# Side-chain chemistry at the helical face of an anti-sigma factor antagonist

A protein surface that mixes nonpolar and charged groups poses a double problem: a binder must shield the former from water without stranding the latter. The target here, an anti-sigma factor antagonist from Gammaproteobacteria, presented such a surface, built largely from helices. All structures and outcomes below were predicted, and none was checked by experiment.

Target sequence: MAGTETLNLPNRFDYSHHRKFDESYASLLSDETCKEIILDFSRVEYIDSAAIGMIVLLQKKCTNLQKIAKIKGAYGATVDILDMAHMQKLFEFI

Starting binder, a 66-residue minibinder: SFEDFFDALEFFEELLEELGEEIREYLENGGDEEKIIRKIRFLADFPEFLERLFEFAVEEAEAANQ

Computed backbone of the complex, before any changes:
């Protein structure tokens, strides 16, 4: 569907990716034709509390701009961490 | 940015409030003790993210003034 963009997250997603992650979505937030941003966790084997904080910041910016943030492809321990942090309240899981 | 720092701090506050509610529910009705312990550990790690984010916001502000 036009208006949907996907960000592929790395195998290890932690604070070392903070600048790169911010840069990757900055252009999508300013693009008026982008209505949905999907975070693809299919390559992700490790996340920490910083990673959760970073995606929460993206979601808040999406809400402020009336865009929808979604998560797909999470597996293993990553699912448990996303659930513990209540990410289902902020993201649609597809 | 400092806006990012405050947004992260607000999220941390919300998780702490939820933890309190979850602990009260556990004490009243039982439940999954291990889930509560994992959330406590997660929250104990979150201040380091806040520190790094604050430092980053200061660096951004100083660079913008150059």
């Amino acid at each position: 569907m036009a208006g949907t963009e996907t960000l592929n997250l790395p195998n290890r997603f932690d604070y070392s990716h903070h600048r790169k992650f911010d840069e990757s979505y900055a252009s999508l937030l300013s693009d008026e034709t982008c209505k949905e941003i999907i975070l693809d966790f299919s390559r992700v084997e490790y996340i920490d509390s910083a990673a959760i904080g970073m995606i929460v910041l993206l979601q808040k910016k999406c809400t402020n701009l009336q865009k929808i943030a979604k998560i797909k492809g999470a597996y293993g321990a990553t699912v448990d961490i996303l659930d513990m942090a209540h990410m289902q309240k902020l993201f649609e899981f597809i | 940015s400092f806006e990012d720092f405050f947004d992260a701090l607000e999220f941390f506050e919300e998780l702490l409030e939820e933890l309190g509610e979850e602990i009260r529910e556990y004490l009243e009705n039982g439940g999954d003790e291990e889930k509560i312990i994992r959330k406590i550990r997660f929250l104990a790690d979150f201040p380091e993210f806040l520190e790094r984010l604050f430092e980053f916001a200061v660096e951004e502000a100083e660079a913008a003034n150059q």

The binder began with two helices against the target. On helix 1, Phe11 lay against target Ile52, Val56 and Met87, while Asp4, Glu10 and Glu18 paired with target lysines. Helix 2 presented Phe42, Phe46, Phe49 and Phe56, and its Lys39 hydrogen-bonded to target His86. Each step mutated the running best, initially this starting binder.

## The rim of the interface

Step 1 combined Glu18→Ile and Arg52→Lys, and computed binding improved over the starting design. On helix 1, binder Glu18 had formed a salt bridge with target Lys89; the isoleucine instead rested against target His86, which lost its hydrogen bond from binder Glu22. On helix 2, Lys52 kept the arginine's contact with target Tyr15 and added a backbone hydrogen bond to it. Nonpolar cover for the histidine may have been worth more than an exposed ion pair, although neither mutation was tested alone. Both were carried forward.

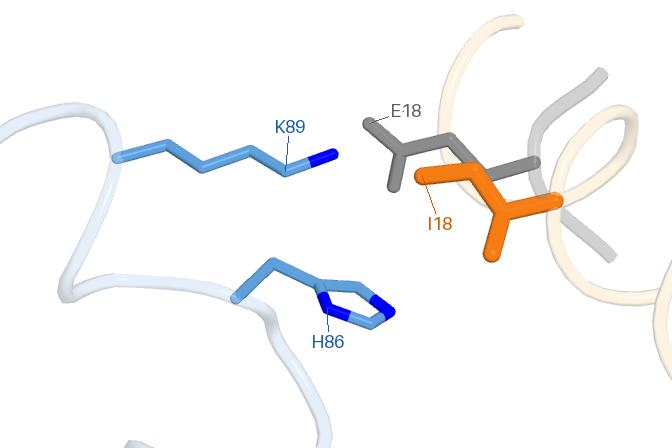
Glu18→Ile beside target His86 and Lys89, with the old side chain in gray, the new one in orange and target residues in blue. Throughout, dashed lines are the polar contacts of just the one model drawn; the description keeps to bonds found in a majority of the models.

With Ala8→Arg and Phe56→His in step 2, the modelled complex seemed far more loosely bound, and no reliable pose emerged. Binder Ala8, on helix 1, had just grazed target Leu57, and Phe56 had leaned on target His18. A long, charged side chain may have been hard to fit beside the leucine, but without a pose this remained an inference.

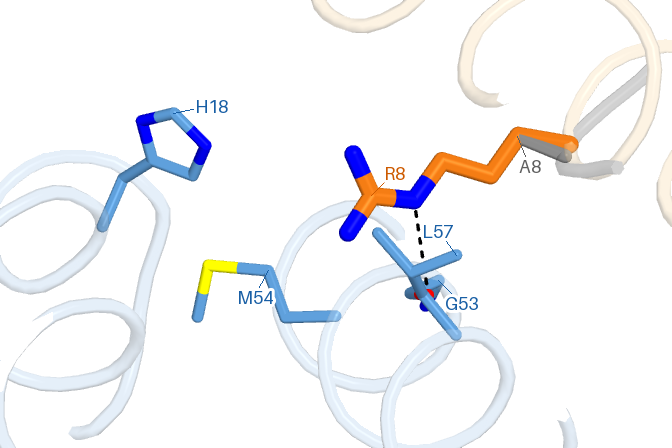
Ala8→Arg near target His18, Gly53, Met54 and Leu57.

## The central aromatic residues and their neighbours

The step 3 variant, with Phe11→Leu, Glu22→Asp and Phe42→Leu, was predicted to bind less strongly than the running best. Of Phe11's target partners, leucine kept only Val56. Phe42 had spanned target Ser49, Ile52, Ile81, Met84 and Ala85, whereas Leu42 reached only Ser49 and Ile81. Binder Asp22 lost a marginal contact with target His86, and the Lys39 hydrogen bond to that histidine also disappeared. The leucines apparently covered too little of the nonpolar surface.

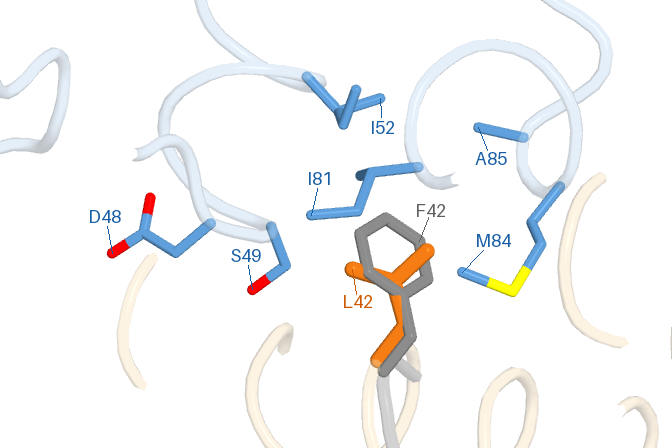
Phe42→Leu among target Ser49, Ile52, Ile81, Met84 and Ala85.

Predicted affinity fell steeply in step 4, which introduced Arg38→Tyr, Asp45→Asn and Phe49→Leu on helix 2. Binder Phe49 had covered target Tyr15, Ala50, Gly53 and Met54; the leucine touched only Ser49 and Gly53. Tyr38 turned a faint contact with target Met84 into packing against Asp80, Ile81 and Met84, while Asn45 remained barely engaged. The binder shifted, losing the Lys39 hydrogen bond and the contact of Asp4 with target Leu57. Either the missing ring or the new one could have moved it.

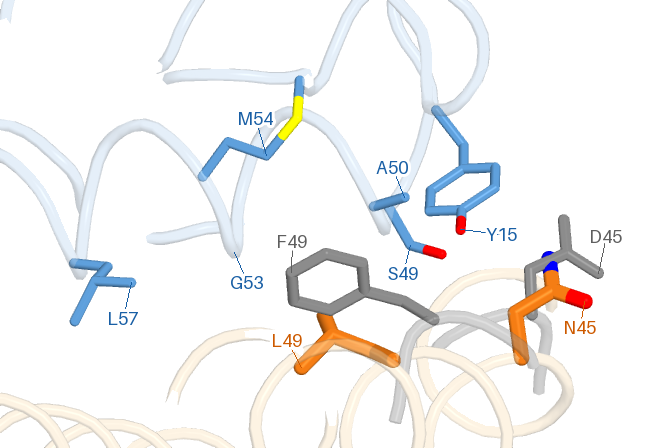
Phe49→Leu and Asp45→Asn with target Tyr15, Ser49, Ala50, Gly53 and Met54.

Step 5 compared Phe11→Ile and Phe42→Tyr with the running best, and the computed result was strongly negative for binding. Ile11 touched target Val56 and Leu57 but gave up Ile52 and Met87. Tyr42 retained most of the phenylalanine's partners and hydrogen-bonded to the backbone of target Asp48 and Ser49. Binder Glu22 regained its bond to target His86, but Asp4 and Leu53 left target Leu57, and Leu15 left target Ala85. The new hydrogen bonds apparently did not offset the disturbed packing.

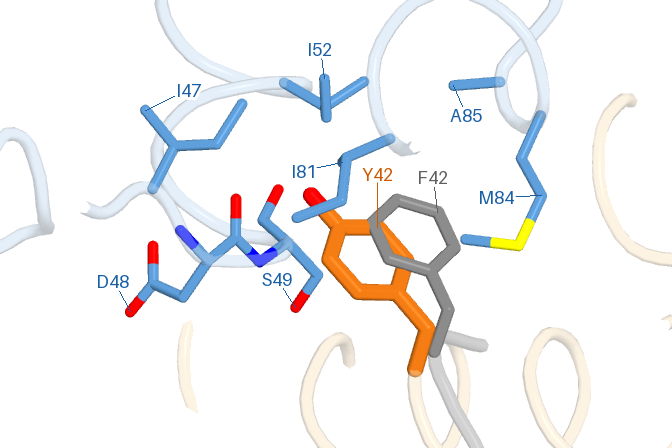
Phe42→Tyr with target Asp48, Ser49, Ile52, Ile81 and Met84.

With Lys39→Arg and Phe49→Glu in step 6, the complex was predicted to be much weaker, and the binder could not be placed with confidence. Lys39 had lain along target Met84 while bonding to His86. Arginine preserved the charge but changed its geometry, whereas glutamate put a carboxylate where a ring had covered target Ala50, Gly53 and Met54. The cost of removing water from that charge offered a plausible explanation.

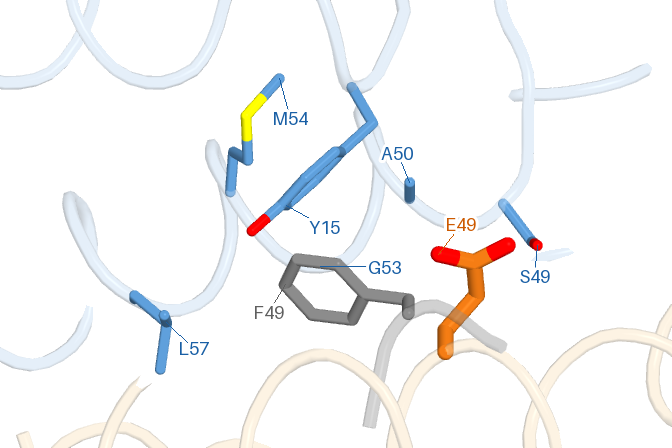
Phe49→Glu with target Tyr15, Ala50, Gly53 and Met54.

In step 7, the variant carrying Asp7→Gln, Asp45→Asn and Phe46→Met was expected to bind less strongly. Gln7, on helix 1, kept the aspartate's contact with target Lys60, and Asn45 made a backbone hydrogen bond to target Ser49. Binder Phe46 had made such a bond too, while lying over Ser49 and Gly53; methionine kept only the Ser49 packing. Glycine leaves a helix surface open, and a flat ring may have covered it better than a flexible chain.

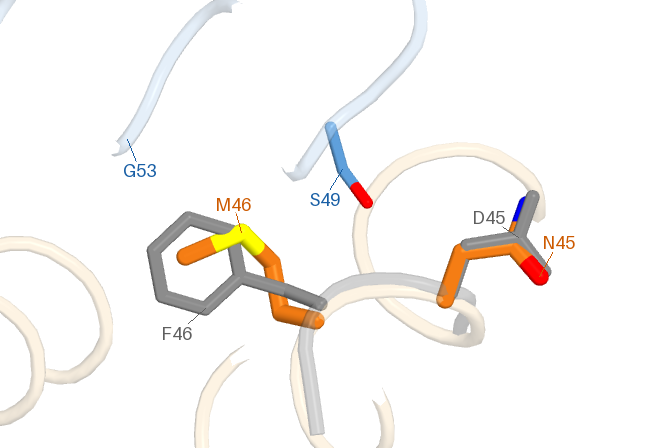
Phe46→Met and Asp45→Asn beside target Ser49 and Gly53.

For Lys39→Tyr with Phe42→Ser, in step 8, predicted affinity dropped sharply and no dependable binding arrangement was found. Serine was presumably too small and polar to replace a ring set against target Ile52, Ile81, Met84 and Ala85. Tyrosine, meanwhile, removed the flexible amine that had reached target His86. Either loss could have mattered.

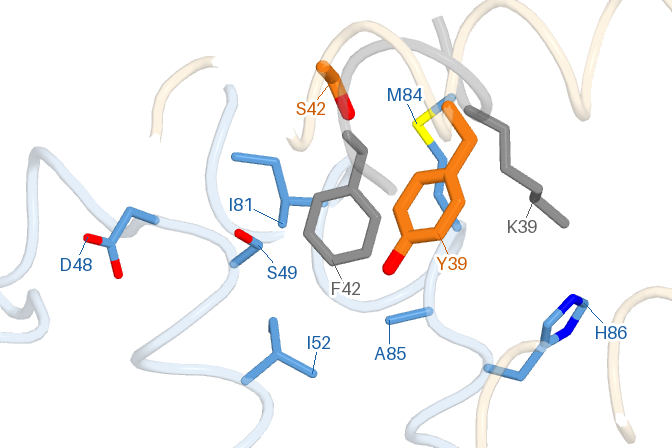
Phe42→Ser and Lys39→Tyr with target Ile52, Ile81, Met84, Ala85 and His86.

Step 9 introduced Glu10→Asp, Asp45→Leu and Phe46→Leu, and computed binding declined. Binder Asp10 lost what had become a faint contact with target Lys60, and Leu45 settled against target Asp48. Leu46, like the earlier methionine, touched target Ser49 but left Gly53. Binder Phe12 gained target Ile52 and Gly53, and Arg38 gained Asp80, but Phe42 lost target Ala85, Phe49 lost Met54 and Lys39 lost its hydrogen bond. The rearranged interface seemed a poorer fit.

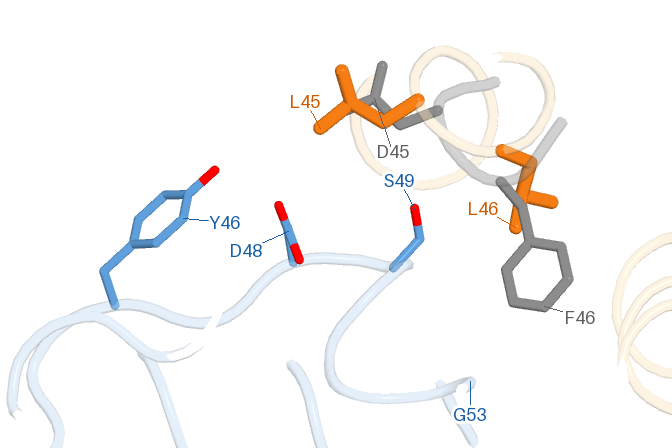
Phe46→Leu and Asp45→Leu near target Asp48, Ser49 and Gly53.

With Asp7→Ile and Phe49→Tyr in step 10, the modelled complex seemed about as tightly bound as before. Tyr49 retained the contacts with target Tyr15, Ala50, Gly53 and Met54, which neither leucine nor glutamate had been seen to do, suggesting that the aromatic ring was what mattered. Ile7 added target Leu57 to its Lys60 contact, while binder Leu53 lost that leucine. The running best was unchanged.

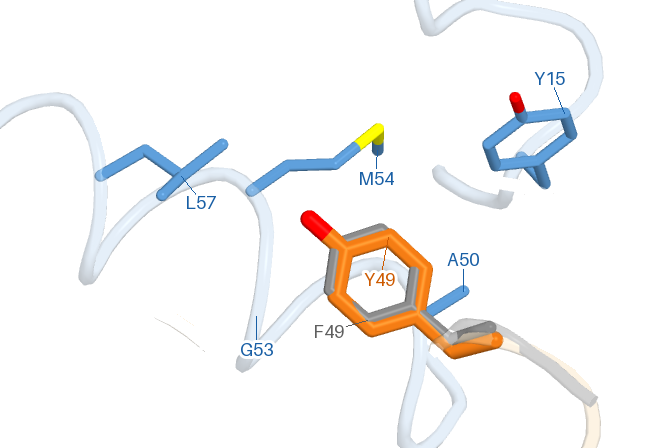
Phe49→Tyr with target Tyr15, Ala50, Gly53 and Met54.

## The flanks near target His18, Leu57 and His86

The Leu15→Ile, Phe56→Leu variant of step 11 was predicted to bind about as strongly as the running best and was not retained. On helix 1, binder Ile15 kept the leucine's contact with target Ala85 and also reached His86. Binder Leu56 only brushed target His18, where phenylalanine had packed. Unless the two effects cancelled, that ring contributed little.

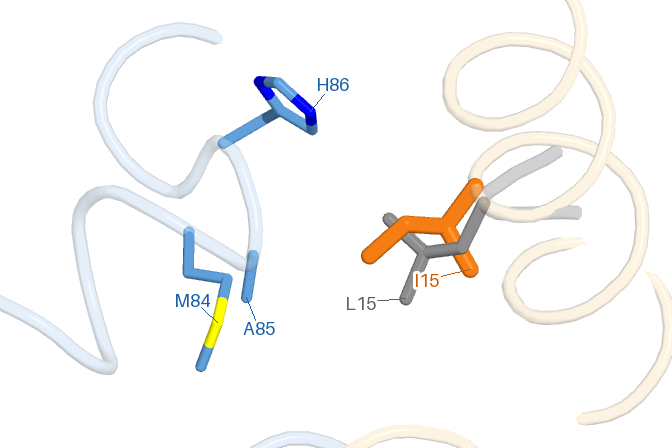
Leu15→Ile beside target Met84, Ala85 and His86.

Predicted affinity also stayed roughly level with Leu53→Met and Phe56→Ile in step 12. Binder Leu53 had touched target Leu57 alone; the longer methionine also reached Tyr15 and His18, from which Ile56 remained largely withdrawn. Binder Phe49 gained target Leu57, and binder Asp4 no longer sat near the like charge of target Asp22. These apparent benefits gave no net gain, and neither mutation was kept.

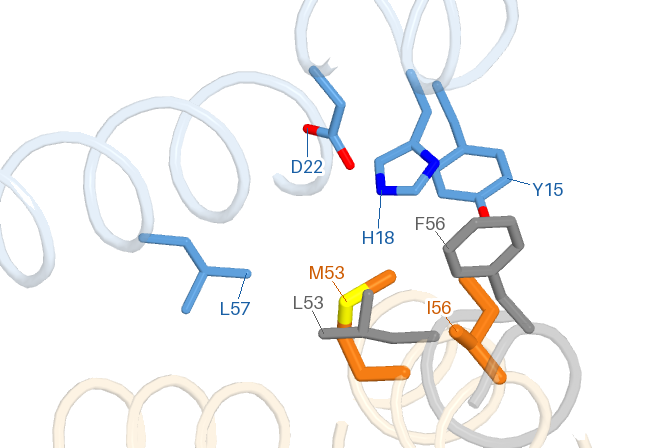
Leu53→Met and Phe56→Ile with target Tyr15, His18, Asp22 and Leu57.

Step 13 set Asp4→Val, Arg38→Leu and Lys39→Asp against the running best; the prediction was markedly negative for binding and yielded no trustworthy pose. Binder Asp4 had touched target Leu57 and formed a salt bridge with Lys61, which valine could not reproduce. Arg38 had hardly met target Met84, but Lys39→Asp shortened a bonding side chain and reversed its charge. Polar links at both ends of the site were thus altered together.

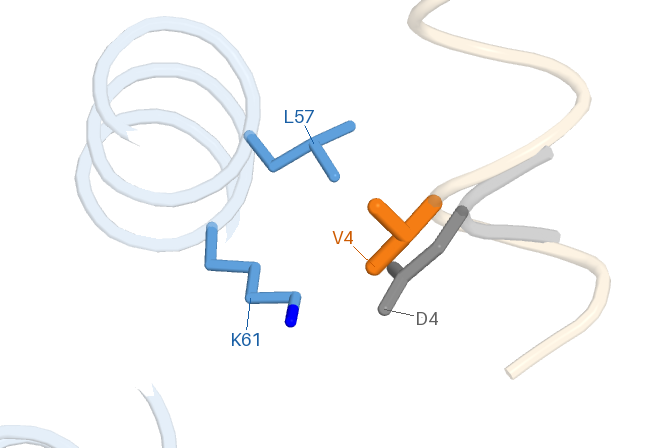
Asp4→Val near target Leu57 and Lys61, with the variant laid onto the earlier design's pose.

With Asp7→Thr, Asp45→Gly and Pro47→Val in step 14, the complex was predicted to be more tightly bound. Thr7 touched target Leu57 as well as Lys60, though isoleucine had done so without a net gain. Gly45 barely met target Ser49, and binder position 47 had no lasting target contact before or after. Elsewhere, Phe11 reached target Leu90 and Phe42 gained a backbone hydrogen bond to target Ser49. Replacing a proline, which lacks a backbone NH, may have let helix 2 settle differently, but no mutation was isolated. All three entered the running best.

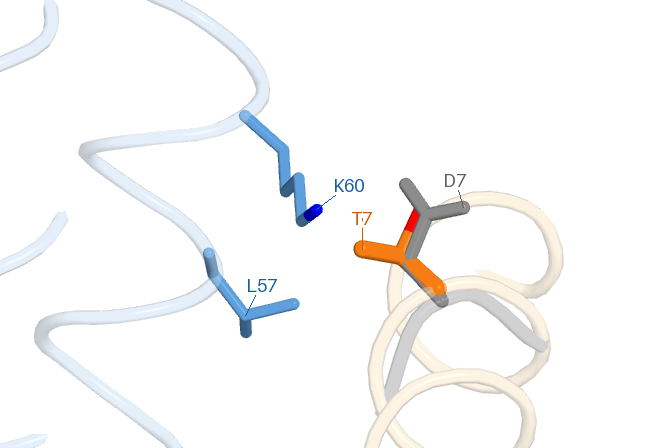
Asp7→Thr beside target Leu57 and Lys60.

The step 15 variant, with Leu16→Ser, Leu27→Ile and Lys52→Gln, was expected to bind about as well as this new running best. Binder positions 16 and 27, on helix 1, stayed clear of the target. Gln52 preserved the packing on target Tyr15 and made a backbone hydrogen bond to it, suggesting that a positive charge was dispensable there. Target His86 exchanged its hydrogen bond from binder Lys39 for one from Glu22. The mutations were not adopted.

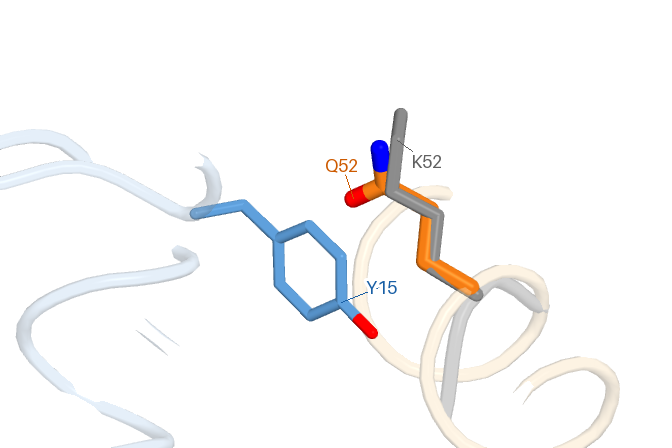
Lys52→Gln beside target Tyr15.

## The nonpolar core and its border

Predicted affinity was far lower with Lys39→Gln and Phe46→Gln in step 16. Gln39 still lay against target Met84 but lost the lysine's hydrogen bonds to the Met84 backbone and His86. Gln46 bonded to the backbone of target Ser49 in place of packing over Ser49 and Gly53, and binder Phe42 lost its own bond to that serine. As with methionine and leucine at position 46, uncovering Gly53 may have contributed.

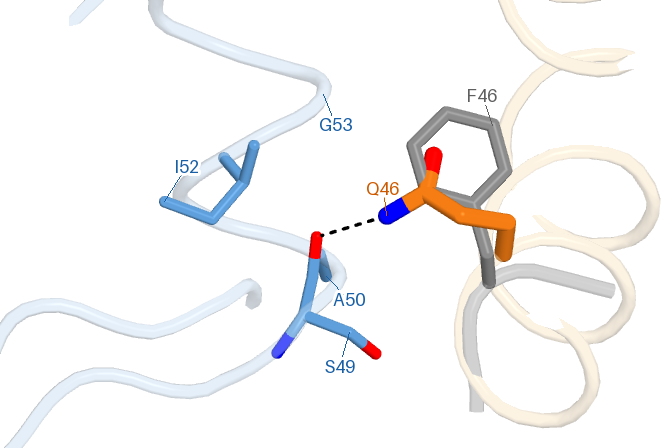
Phe46→Gln with target Ser49, Ala50, Ile52 and Gly53.

Step 17 tested Ala8→Leu and Leu15→Phe, and computed binding was much poorer than for the running best. Leu8 pressed against target Gly53, Val56 and Leu57, where alanine had scarcely touched, and binder Leu53 lost target Leu57. Binder Phe15 contacted target His86 instead of Ala85. The added bulk may have wedged the surfaces out of register despite creating new contacts.

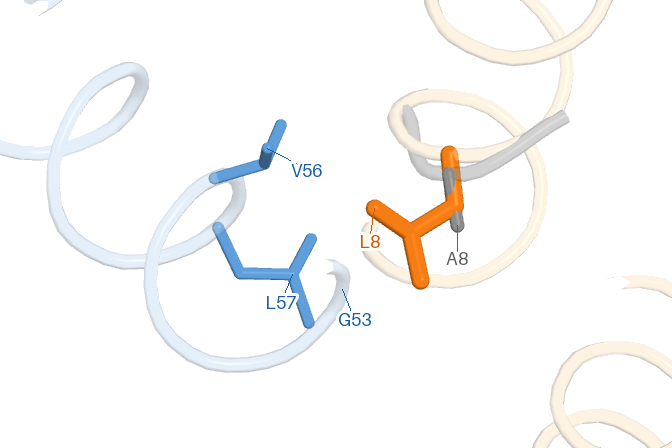
Ala8→Leu with target Gly53, Val56 and Leu57.

With Asp4→Phe and Ala8→Lys in step 18, the modelled complex seemed far looser, and its arrangement was too uncertain to interpret. Phenylalanine removed the carboxylate that had paired with target Lys61, and lysine brought length and charge next to target Leu57. Arginine, leucine and lysine at binder position 8 had now each accompanied a large predicted loss, consistent with limited room, although each came with a second mutation.

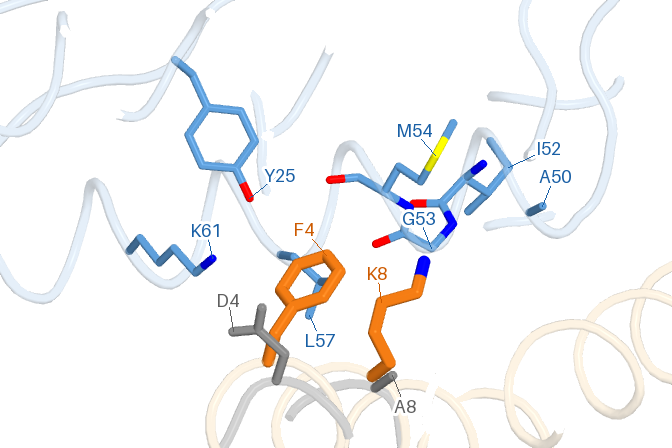
Asp4→Phe and Ala8→Lys near target Gly53, Met54, Leu57 and Lys61, with the variant laid onto the earlier design's pose.

## Requirements of the binding site

The best design overall came from step 14 and carried Asp7→Thr, Glu18→Ile, Asp45→Gly, Pro47→Val and Arg52→Lys. Its interface was modelled with confidence, and its predicted binding was far stronger than that of the starting binder.

Final sequence: SFEDFFTALEFFEELLEILGEEIREYLENGGDEEKIIRKIRFLAGFVEFLEKLFEFAVEEAEAANQ

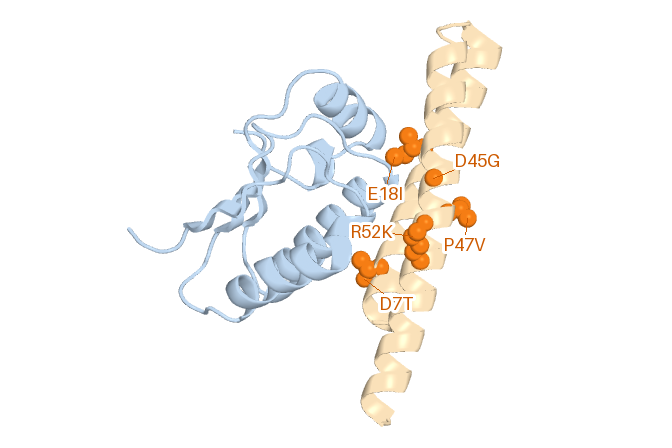
The final complex, with the target in pale blue, the binder in pale orange and side chains that differ from the start as orange spheres.

Because mutations were always grouped, the preferences at individual positions remained inferences. The predictions favored an aromatic core: binder Phe11 against target Ile52, Val56, Met87 and Leu90; Phe42 against Ser49, Ile52, Met84 and Ala85; Phe46 over Ser49 and Gly53; and phenylalanine or tyrosine at binder position 49 over target Tyr15, Ala50, Gly53 and Met54.

Around this core, they favored binder Asp4 paired with target Lys61, Lys39 reaching the target Met84 backbone and His86, a small Ala8, and leucine or isoleucine at position 15 against target Ala85. Binder Thr7, Ile18, Gly45, Val47 and Lys52 were supported only in combination, while positions 52, 53 and 56 accepted some variation.

The predictions disfavored replacing the core rings with aliphatic, polar or charged side chains, enlarging binder Ala8, and giving up Asp4 or Lys39. Extra contacts or hydrogen bonds were generally not predicted to help when they came at the expense of the existing packing.